The target was a protein from Rhabditida, identified by orthology to a fruit fly protein as molybdenum cofactor biosynthesis protein 1. The sequence used may be a single domain. The binding site spanned helices, strands and loops, mixing hydrophobic and charged surfaces.

Target sequence: MPAEGVPLNPHANLLTTDEIIQLAEIFAANGVEKIRLTGGEPTLRKDLVDIVARLSAIRGIRQIGLTTNGIVLARKLEQLVEAGLTKLN

Starting antibody Fv: VH: QVQLQQSGAELVKPGASVKLSCTPSGFTTDLILIQWVKQRPEQGLEWIGRILLIIGSTKYDPKFQGKATITADTSSNTAYLQLSSLTSEDTAVYYCASANIGPTERGTLFYWGQGTTVTVSS VL: DIEMTQSPSSLGVSVGEKVTMSCKSSQNLFYSTVKKNFLAWYQQKPGQSPKLLIYWASELESGVPDRFTGTGSGTDFTLTISSVKAEDLAVYYCQQGLSSPLTFGAGTKLELK

The two are predicted to dock like this:
């Protein structure tokens, strides 16, 4: 198991929100405890806060991380933390 | 092991100010929300406000604006609650509390400090 | 603000009895995005900090005995202790976590006879 969590790429052209959640549920069912939202620039998704909120409700997930290349605005970070974000890289 | 260590009891005069501290340890995340809760003798729990330690952003219950100031020192990883213009109504135990280190909604208080007793006495 | 109303204010029970206590919120606590009710229950024993028992209305916190059960949804919630033990002497608080300011009920004091 990766120490930093299993990477998920929430890029809009690759996966819908429901597909991201379905993948995370499959990972959780197979014992994965850490999810890391990576790839491209995940903060560009309009539904990123909702994705984090939905991930936070998955039984067995113990860490939700965000890896970003850009500046995260303070207001956005507050919304993400309130939704269940546990780590920022 | 996750802990919230609070500063010691305070005996203070009316009209003075006091500054209480809360230092988290054992957290595996940098994204720590510290919540402050007041409990007067024989009364229930009142949420004062909270701070996101990494950036220092705050929210308050409006009834504590002007009374309470929540700050953080990132170099010491410590949150502070300052109470100003103290009166007998401020005599209480003050708790800091925090959400789970795992991903849950952040309004639930999974970890509690031991509490700091503030007594306002002439 | 979301008002939280608990009843009864105090309750006398014997060891082994089933106990229920009520918590009502002035607004619906169901958050449709995560499909959870943002309602928590805390136990506070004399001289101690509050301790989380239940979150999301019905999820038992780690290390909490399974004699504690949270039920309800929307605006009406119940904490049940299936068989009271002497160590359950405490005040029990409900708390909504849906919106700021976070608000608590006034508590239900459980007393053993």
């Amino acid at each position: 198991m990766p120490a930093e969590g299993v990477p998920l790429n929430p890029h809009a052209n690759l996966l819908t929100t429901d597909e991201i959640i379905q993948l995370a549920e499959i990972f959780a069912a197979n014992g994965v405890e850490k999810i890391r939202l990576t790839g491209g620039e995940p903060t560009l998704r309009k539904d990123l806060v909702d994705i984090v909120a939905r991930l936070s409700a998955i039984r067995g997930i113990r860490q939700i991380g965000l890896t970003t290349n850009g500046i995260v605005l303070a207001r956005k970070l507050e919304q993400l933390v309130e939704a269940g974000l546990t780590k920022l890289n | 092991q996750v802990q919230l260590q609070q500063s010691g009891a305070e005996l203070v005069k009316p009209g003075a100010s006091v500054k209480l501290s809360c230092t988290p340890s054992g957290f595996t995340t940098d994204l720590i929300l510290i919540q402050w809760v007041k409990q007067r003798p024989e009364q229930g729990l009142e949420w004062i406000g909270r701070i996101l330690l990494i950036i220092g952003s705050t929210k308050y219950d409006p009834k504590f604006q002007g009374k309470a100031t929540i700050t953080a020192d990132t170099s010491s990883n410590t949150a502070y609650l300052q109470l100003s213009s103290l009166t007998s109504e401020d005599t209480a135990v003050y708790y800091c509390a925090s959400a789970n280190i795992g991903p849950t909604e952040r309004g639930t208080l999974f970890y509690w400090g031991q509490g700091t007793t503030v007594t306002v006495s002439s | 603000d979301i008002e939280m109303t608990q009843s009864p204010s105090s309750l006398g029970v014997s060891v082994g009895e089933k106990v229920t206590m009520s918590c009502k919120s002035s607004q619906n606590l169901f958050y449709s995005t995560v499909k959870k009710n943002f309602l928590a229950w805390y136990q506070q024993k004399p001289g101690q900090s509050p301790k989380l028992l239940i979150y999301w209305a019905s999820e038992l916190e780690s290390g909490v005995p399974d004699r504690f059960t949270g039920t309800g949804s929307g605006t009406d919630f119940t904490l049940t202790i299936s068989s009271v033990k002497a160590e359950d002497l405490a005040v029990y608080y409900c708390q909504q976590g849906l919106s700021s300011p976070l608000t608590f009920g006034a508590g239900t004091k459980l007393e053993l006879k």

Binder residues are labelled heavy or light and numbered sequentially along each chain. The heavy chain met the target mainly between A74 and L88 and around R62, while the light chain lay between A53 and R59. All structures and binding effects were computed rather than measured. Each step edited the best design so far, the incumbent.

## Step 1: heavy S57E

Heavy S57 lay against target E78 and hydrogen-bonded to it. Glutamate left predicted binding about the same and was not kept. It still touched E78, but traded the hydrogen bond for neighbouring like charges, suggesting that the bond mattered little.

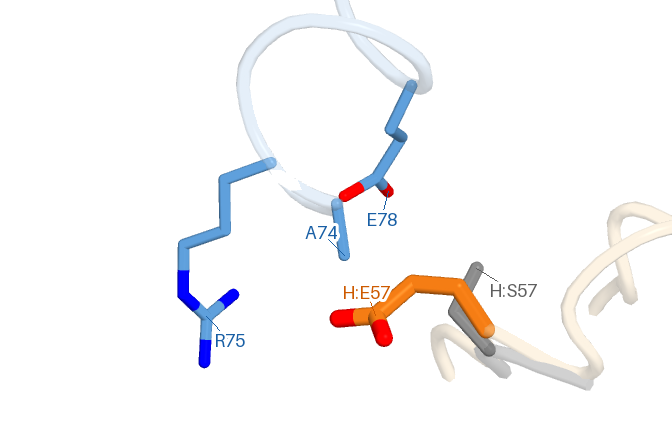
Heavy S57E near target A74, R75 and E78, with the old side chain gray, the new one orange and target residues blue. Dashes in these pictures mark polar contacts in a single prediction; the text follows the consensus of the predictions, so the two can differ.

## Step 2: heavy E105Q/F110Y

Heavy E105 grazed target E82, and heavy F110 had no stable target contact. The predicted effect was positive, giving a new incumbent. Q105 rested on target G84, while Y110 stayed off the target. Removing a negative charge near E82 may have helped, but neither edit was tested alone.

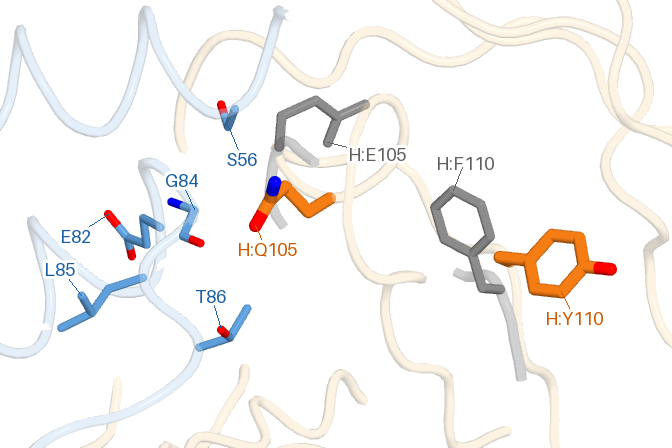
Heavy E105Q/F110Y with target E82, G84, L85 and T86.

## Step 3: heavy S57F/P103L

Heavy S57 hydrogen-bonded to target E78, and heavy P103 brushed target S56 and I61. Computed binding went down, so the incumbent stayed. F57 reached target A74 and E78, L103 grazed target R62, and heavy L52 lost its hold on target L77 and E78. The ring may have crowded that leucine.

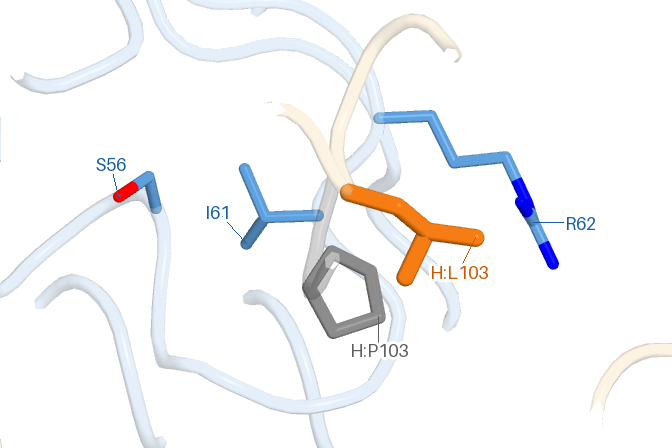
Heavy P103L with target S56, I61 and R62.

## Step 4: heavy I55V

Heavy I55 packed against target A74 and L77. Predicted affinity hardly changed, and isoleucine stayed. The shorter valine only skimmed L77, so the lost packing appeared dispensable.

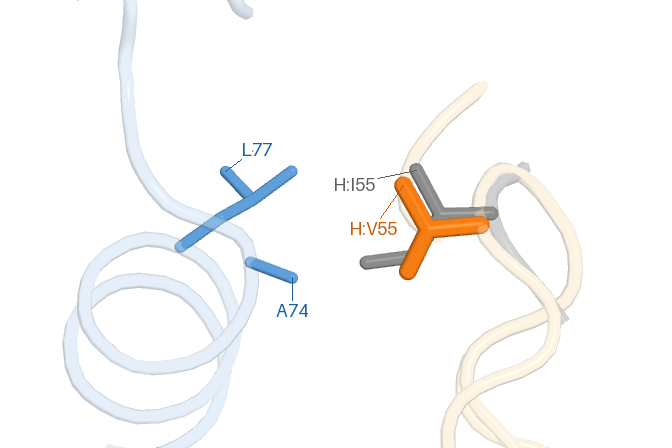
Heavy I55V with target A74 and L77.

## Step 5: heavy I55F/light K36T

Heavy I55 covered target A74 and L77, whereas light K36 had no regular target partner. Predicted binding was far weaker, and both edits were dropped. The complex could not be modelled reliably, so contacts offered no explanation, though phenylalanine may have been too bulky.

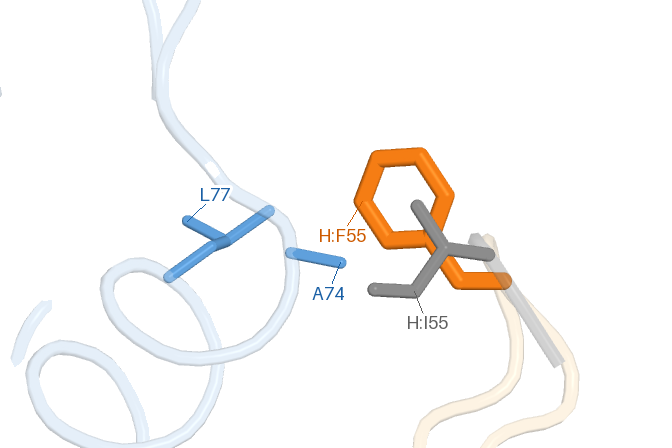
Heavy I55F with target A74 and L77.

## Step 6: heavy R50P/R106Y

Heavy R50 formed salt bridges with target E78 and E82, while heavy R106 lightly touched target A53, E82 and A83. Computed binding held level, and the incumbent remained. P50 lost both bridges and Y106 only brushed E82. The bridges perhaps added little, unless the second edit compensated.

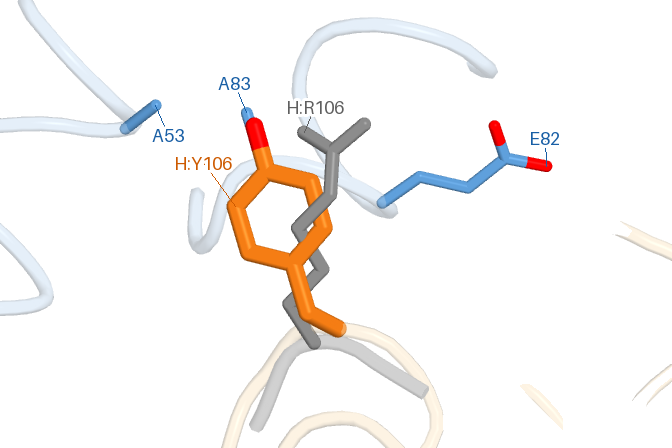
Heavy R106Y with target A53, E82 and A83.

## Step 7: heavy I101T

Heavy I101 had marginal contact with target R62 and T86. The predicted effect was neutral, and the edit was set aside. Threonine settled against T86, a reminder that an added contact need not bring a gain.

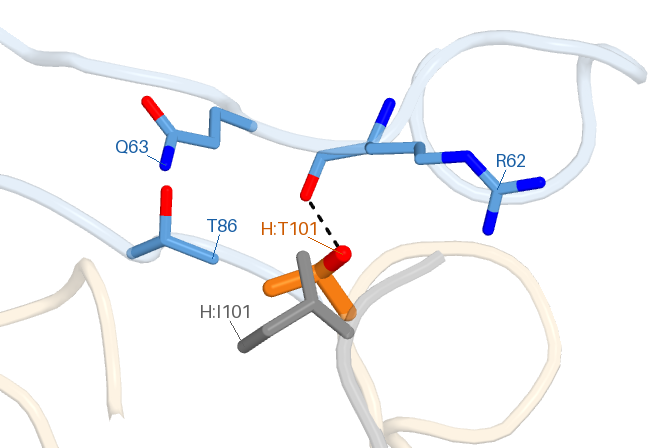
Heavy I101T with target R62, Q63 and T86.

## Step 8: heavy S57A

Heavy S57 still hydrogen-bonded to target E78. With alanine, predicted affinity was higher, and the edit was kept. A57 packed against E78 without the bond. Burying a hydroxyl costs interactions with water, and serine's hydrogen bond may not have repaid that cost.

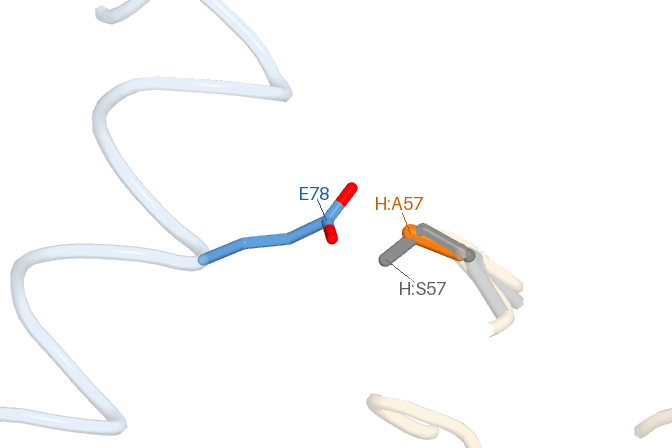
Heavy S57A with target E78.

## Step 9: heavy L31N/R50Q

Heavy L31 nestled among target V81, L85, T86, K87 and L88, and heavy R50 bridged target E78 and E82. Computed binding went down sharply, and the pair was rejected. No dependable pose emerged. Since losing R50 had been tolerated in step 6, suspicion fell on placing polar asparagine in a largely hydrophobic patch.

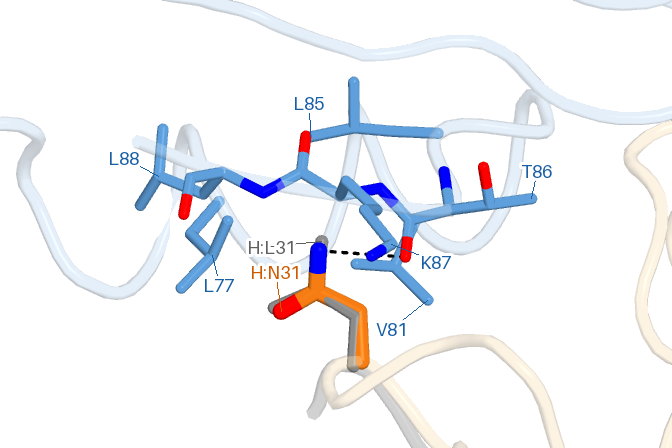
Heavy L31N with target V81, L85, T86, K87 and L88.

## Step 10: heavy L31V/light V34W

Heavy L31 occupied that same patch, and light V34 lay on target A53, R54 and A57. The predicted effect was strongly negative, leaving the incumbent in place. The binder's placement became uncertain. Valine may have been too short, tryptophan too large against the helix, or both.

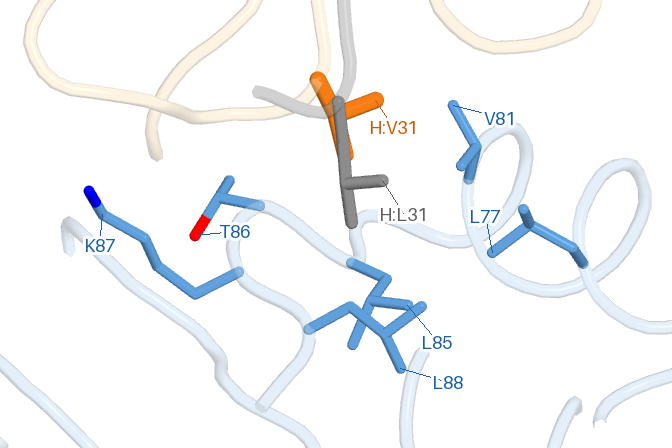
Heavy L31V with target V81, L85, T86, K87 and L88.

## Step 11: heavy L52F/I55V

Heavy L52 contacted target L77, E78 and V81, and heavy I55 contacted target A74 and L77. Predicted affinity was lower, so neither edit was retained. F52 kept the same partners, while V55 held only A74. As I55V alone had been neutral, the ring probably fitted less well, at least beside valine.

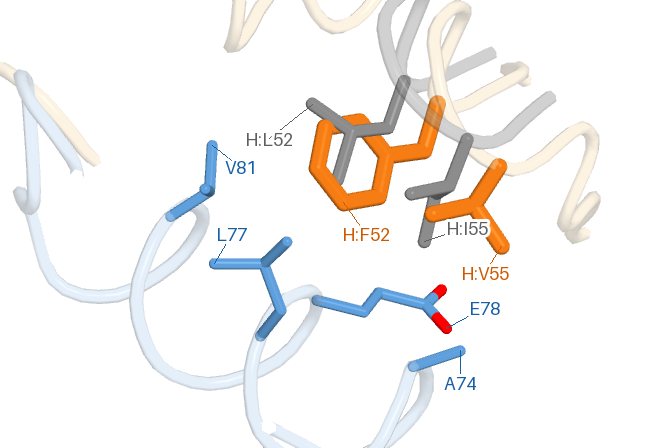
Heavy L52F/I55V with target A74, L77, E78 and V81.

## Step 12: heavy G102A

Heavy G102 scarcely reached target I61 and R62. Predicted binding was stronger, and alanine joined the incumbent. A102 packed against target S56 and I64 and made a backbone-to-backbone hydrogen bond with R62, while heavy Q105 gained a bond to the backbone of target L85. The methyl group probably filled a small space and steadied the loop.

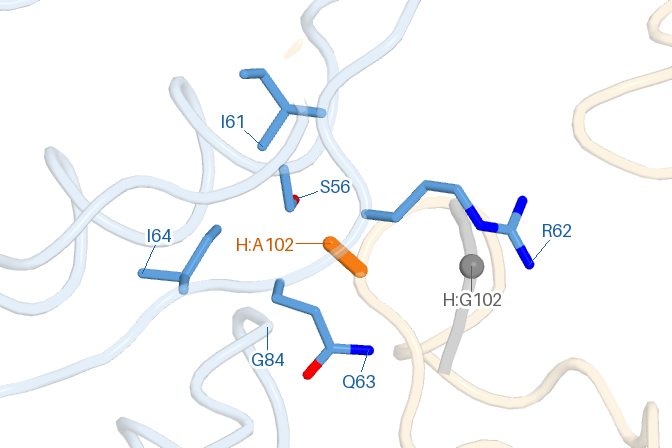
Heavy G102A with target S56, R62 and I64, the old binder overlaid on the new pose.

## Step 13: heavy K59N/Q105E

Heavy K59 formed a salt bridge with target E82, and heavy Q105 engaged target G84 and the L85 backbone. Predicted affinity was much lower, and the pair was discarded. N59 lost the bridge, E105 merely grazed E82, and heavy A102 lost its new contacts. Both edits made the binder more negative near E82, a plausible shared cause.

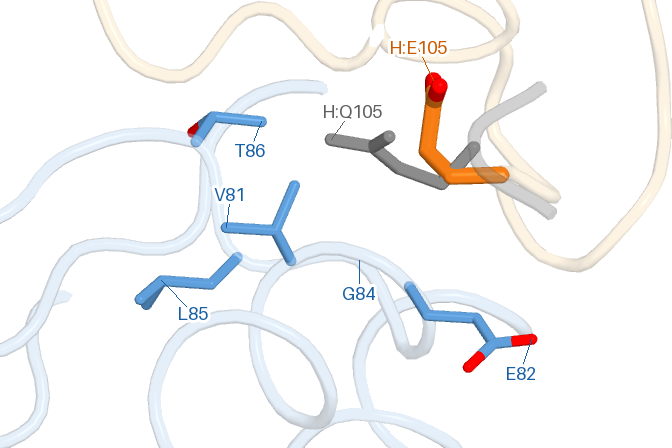
Heavy Q105E with target E82, G84 and L85.

## Step 14: heavy I101P/A102E

Heavy I101 leaned on target R62, while heavy A102 bonded to its backbone and touched target S56 and I64. Computed binding went down, and the incumbent stood. E102 gained a salt bridge with R62, but alanine's contacts vanished, P101 made only glancing contact, and heavy Q105 released target G84 and L85. The bridge apparently could not pay for the rearranged loop.

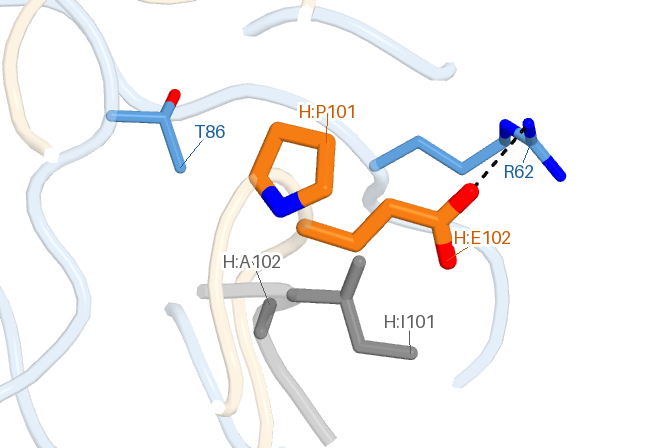
Heavy I101P/A102E with target R62 and T86, the old binder overlaid on the new pose.

## Step 15: heavy P103S/L109F

Heavy P103 skimmed target S56, I61 and R62, and heavy L109 had no lasting target contact. Computed binding went up, and both edits were carried forward. S103 just brushed S56 and F109 remained off the target, so the contacts did not explain the gain.

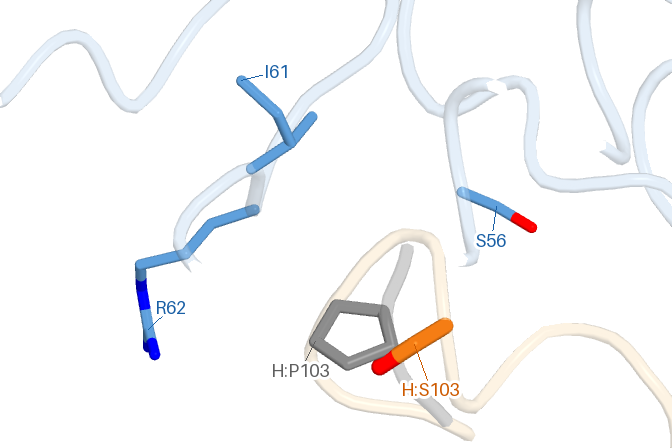
Heavy P103S with target S56, I61 and R62.

## Step 16: heavy L52T/Q105M

Heavy L52 covered target L77, E78 and V81. Heavy Q105 touched target V81, G84 and T86 and bonded to the L85 backbone. Predicted binding was far weaker, and neither edit survived. T52 retained only V81, while M105 kept G84 and T86 but lost the hydrogen bond. Reduced packing and the missing bond may both have contributed.

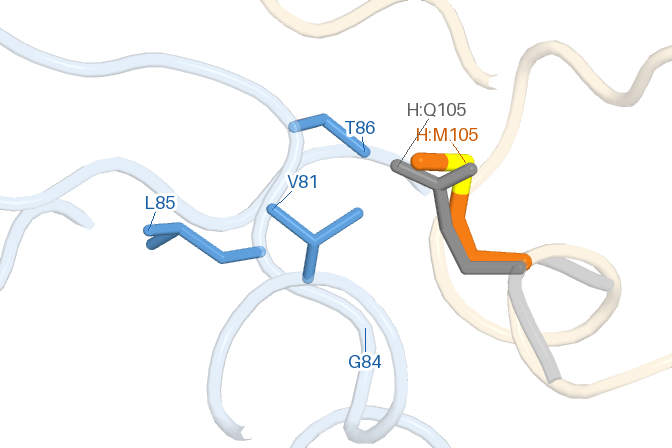
Heavy Q105M with target V81, G84, L85 and T86.

## Step 17: heavy Q105R

Heavy Q105, with those same contacts, was now edited alone. The predicted effect was negative, so glutamine stayed. Arginine found no stable partner, and heavy L31 lost its backbone hydrogen bond with target T86. A neutral amide seemed to fit here better than a longer, charged side chain.

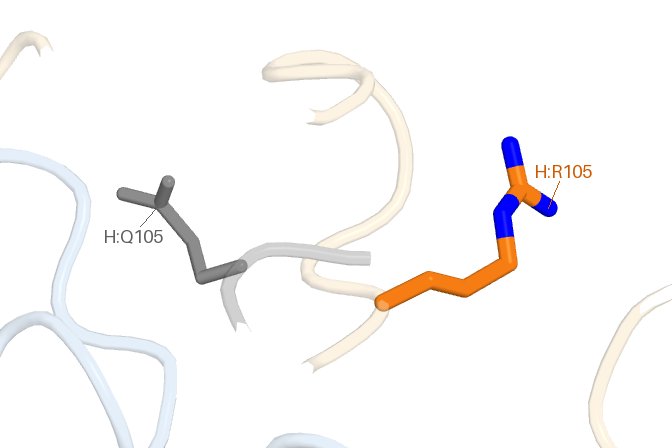
Heavy Q105R, the old binder overlaid on the new pose, with no target residue near enough to draw.

## Step 18: heavy T29Y/I101D

Heavy T29 rested on target T86, and heavy I101 on target R62. Predicted affinity was higher, and the pair entered the incumbent. Y29 kept the T86 contact, while D101 both packed against R62 and formed a salt bridge with it. Charge pairing offered a likely reason, although the edits were not separated.

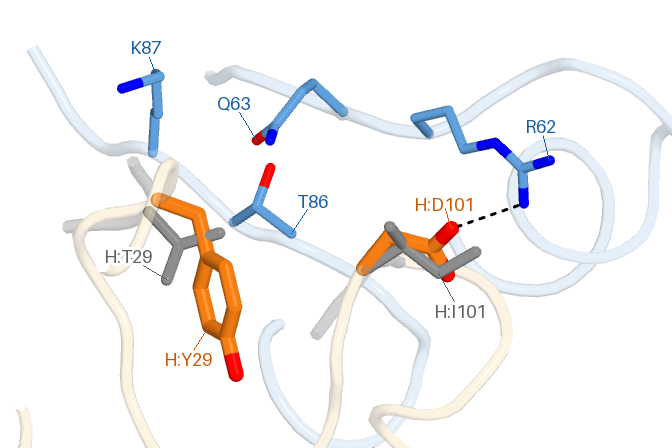
Heavy T29Y/I101D with target R62, Q63, T86 and K87.

## The final design and its interface

The best design carried heavy T29Y/S57A/I101D/G102A/P103S/E105Q/L109F/F110Y and an unchanged light chain. Its predicted binding was far stronger than at the start, and its interface was modelled with confidence.

Final sequence: VH: QVQLQQSGAELVKPGASVKLSCTPSGFTYDLILIQWVKQRPEQGLEWIGRILLIIGATKYDPKFQGKATITADTSSNTAYLQLSSLTSEDTAVYYCASANDASTQRGTFYYWGQGTTVTVSS VL: DIEMTQSPSSLGVSVGEKVTMSCKSSQNLFYSTVKKNFLAWYQQKPGQSPKLLIYWASELESGVPDRFTGTGSGTDFTLTISSVKAEDLAVYYCQQGLSSPLTFGAGTKLELK

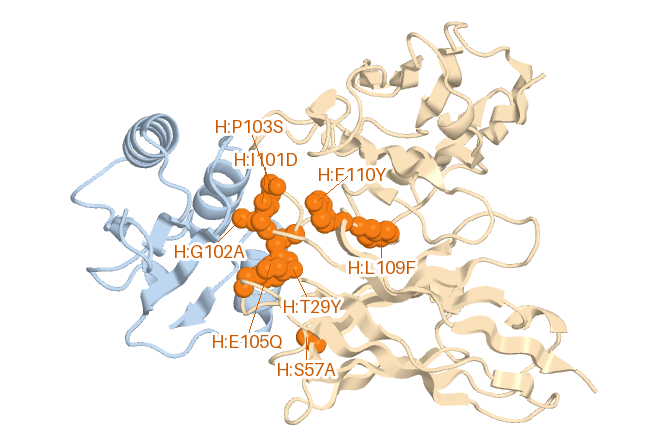
The final complex, with the target pale blue, the binder pale orange and side chains that differ from the start as orange spheres.

The predictions favored a hydrophobic centre, with leucines at heavy 31 and 52 covering target L77, V81, L85 and L88, and isoleucine or valine at heavy 55. They preferred small alanines at heavy 57 and 102, and glutamine at heavy 105 to bond with the target backbone. Complementary charges surrounded these contacts, including heavy K59 with target E82 and heavy D101 with target R62, though neither was tested alone. Light V34 and W56 covered target A57.

Designs fared worse in the predictions when they shortened either leucine, put aromatic bulk at heavy 52, 55 or 57 or light 34, or placed charge at heavy 102 or 105. Most of those warnings came from paired edits. Overall, the modelled interface favored snug packing and backbone hydrogen bonds, with salt bridges added only where they left that fit intact.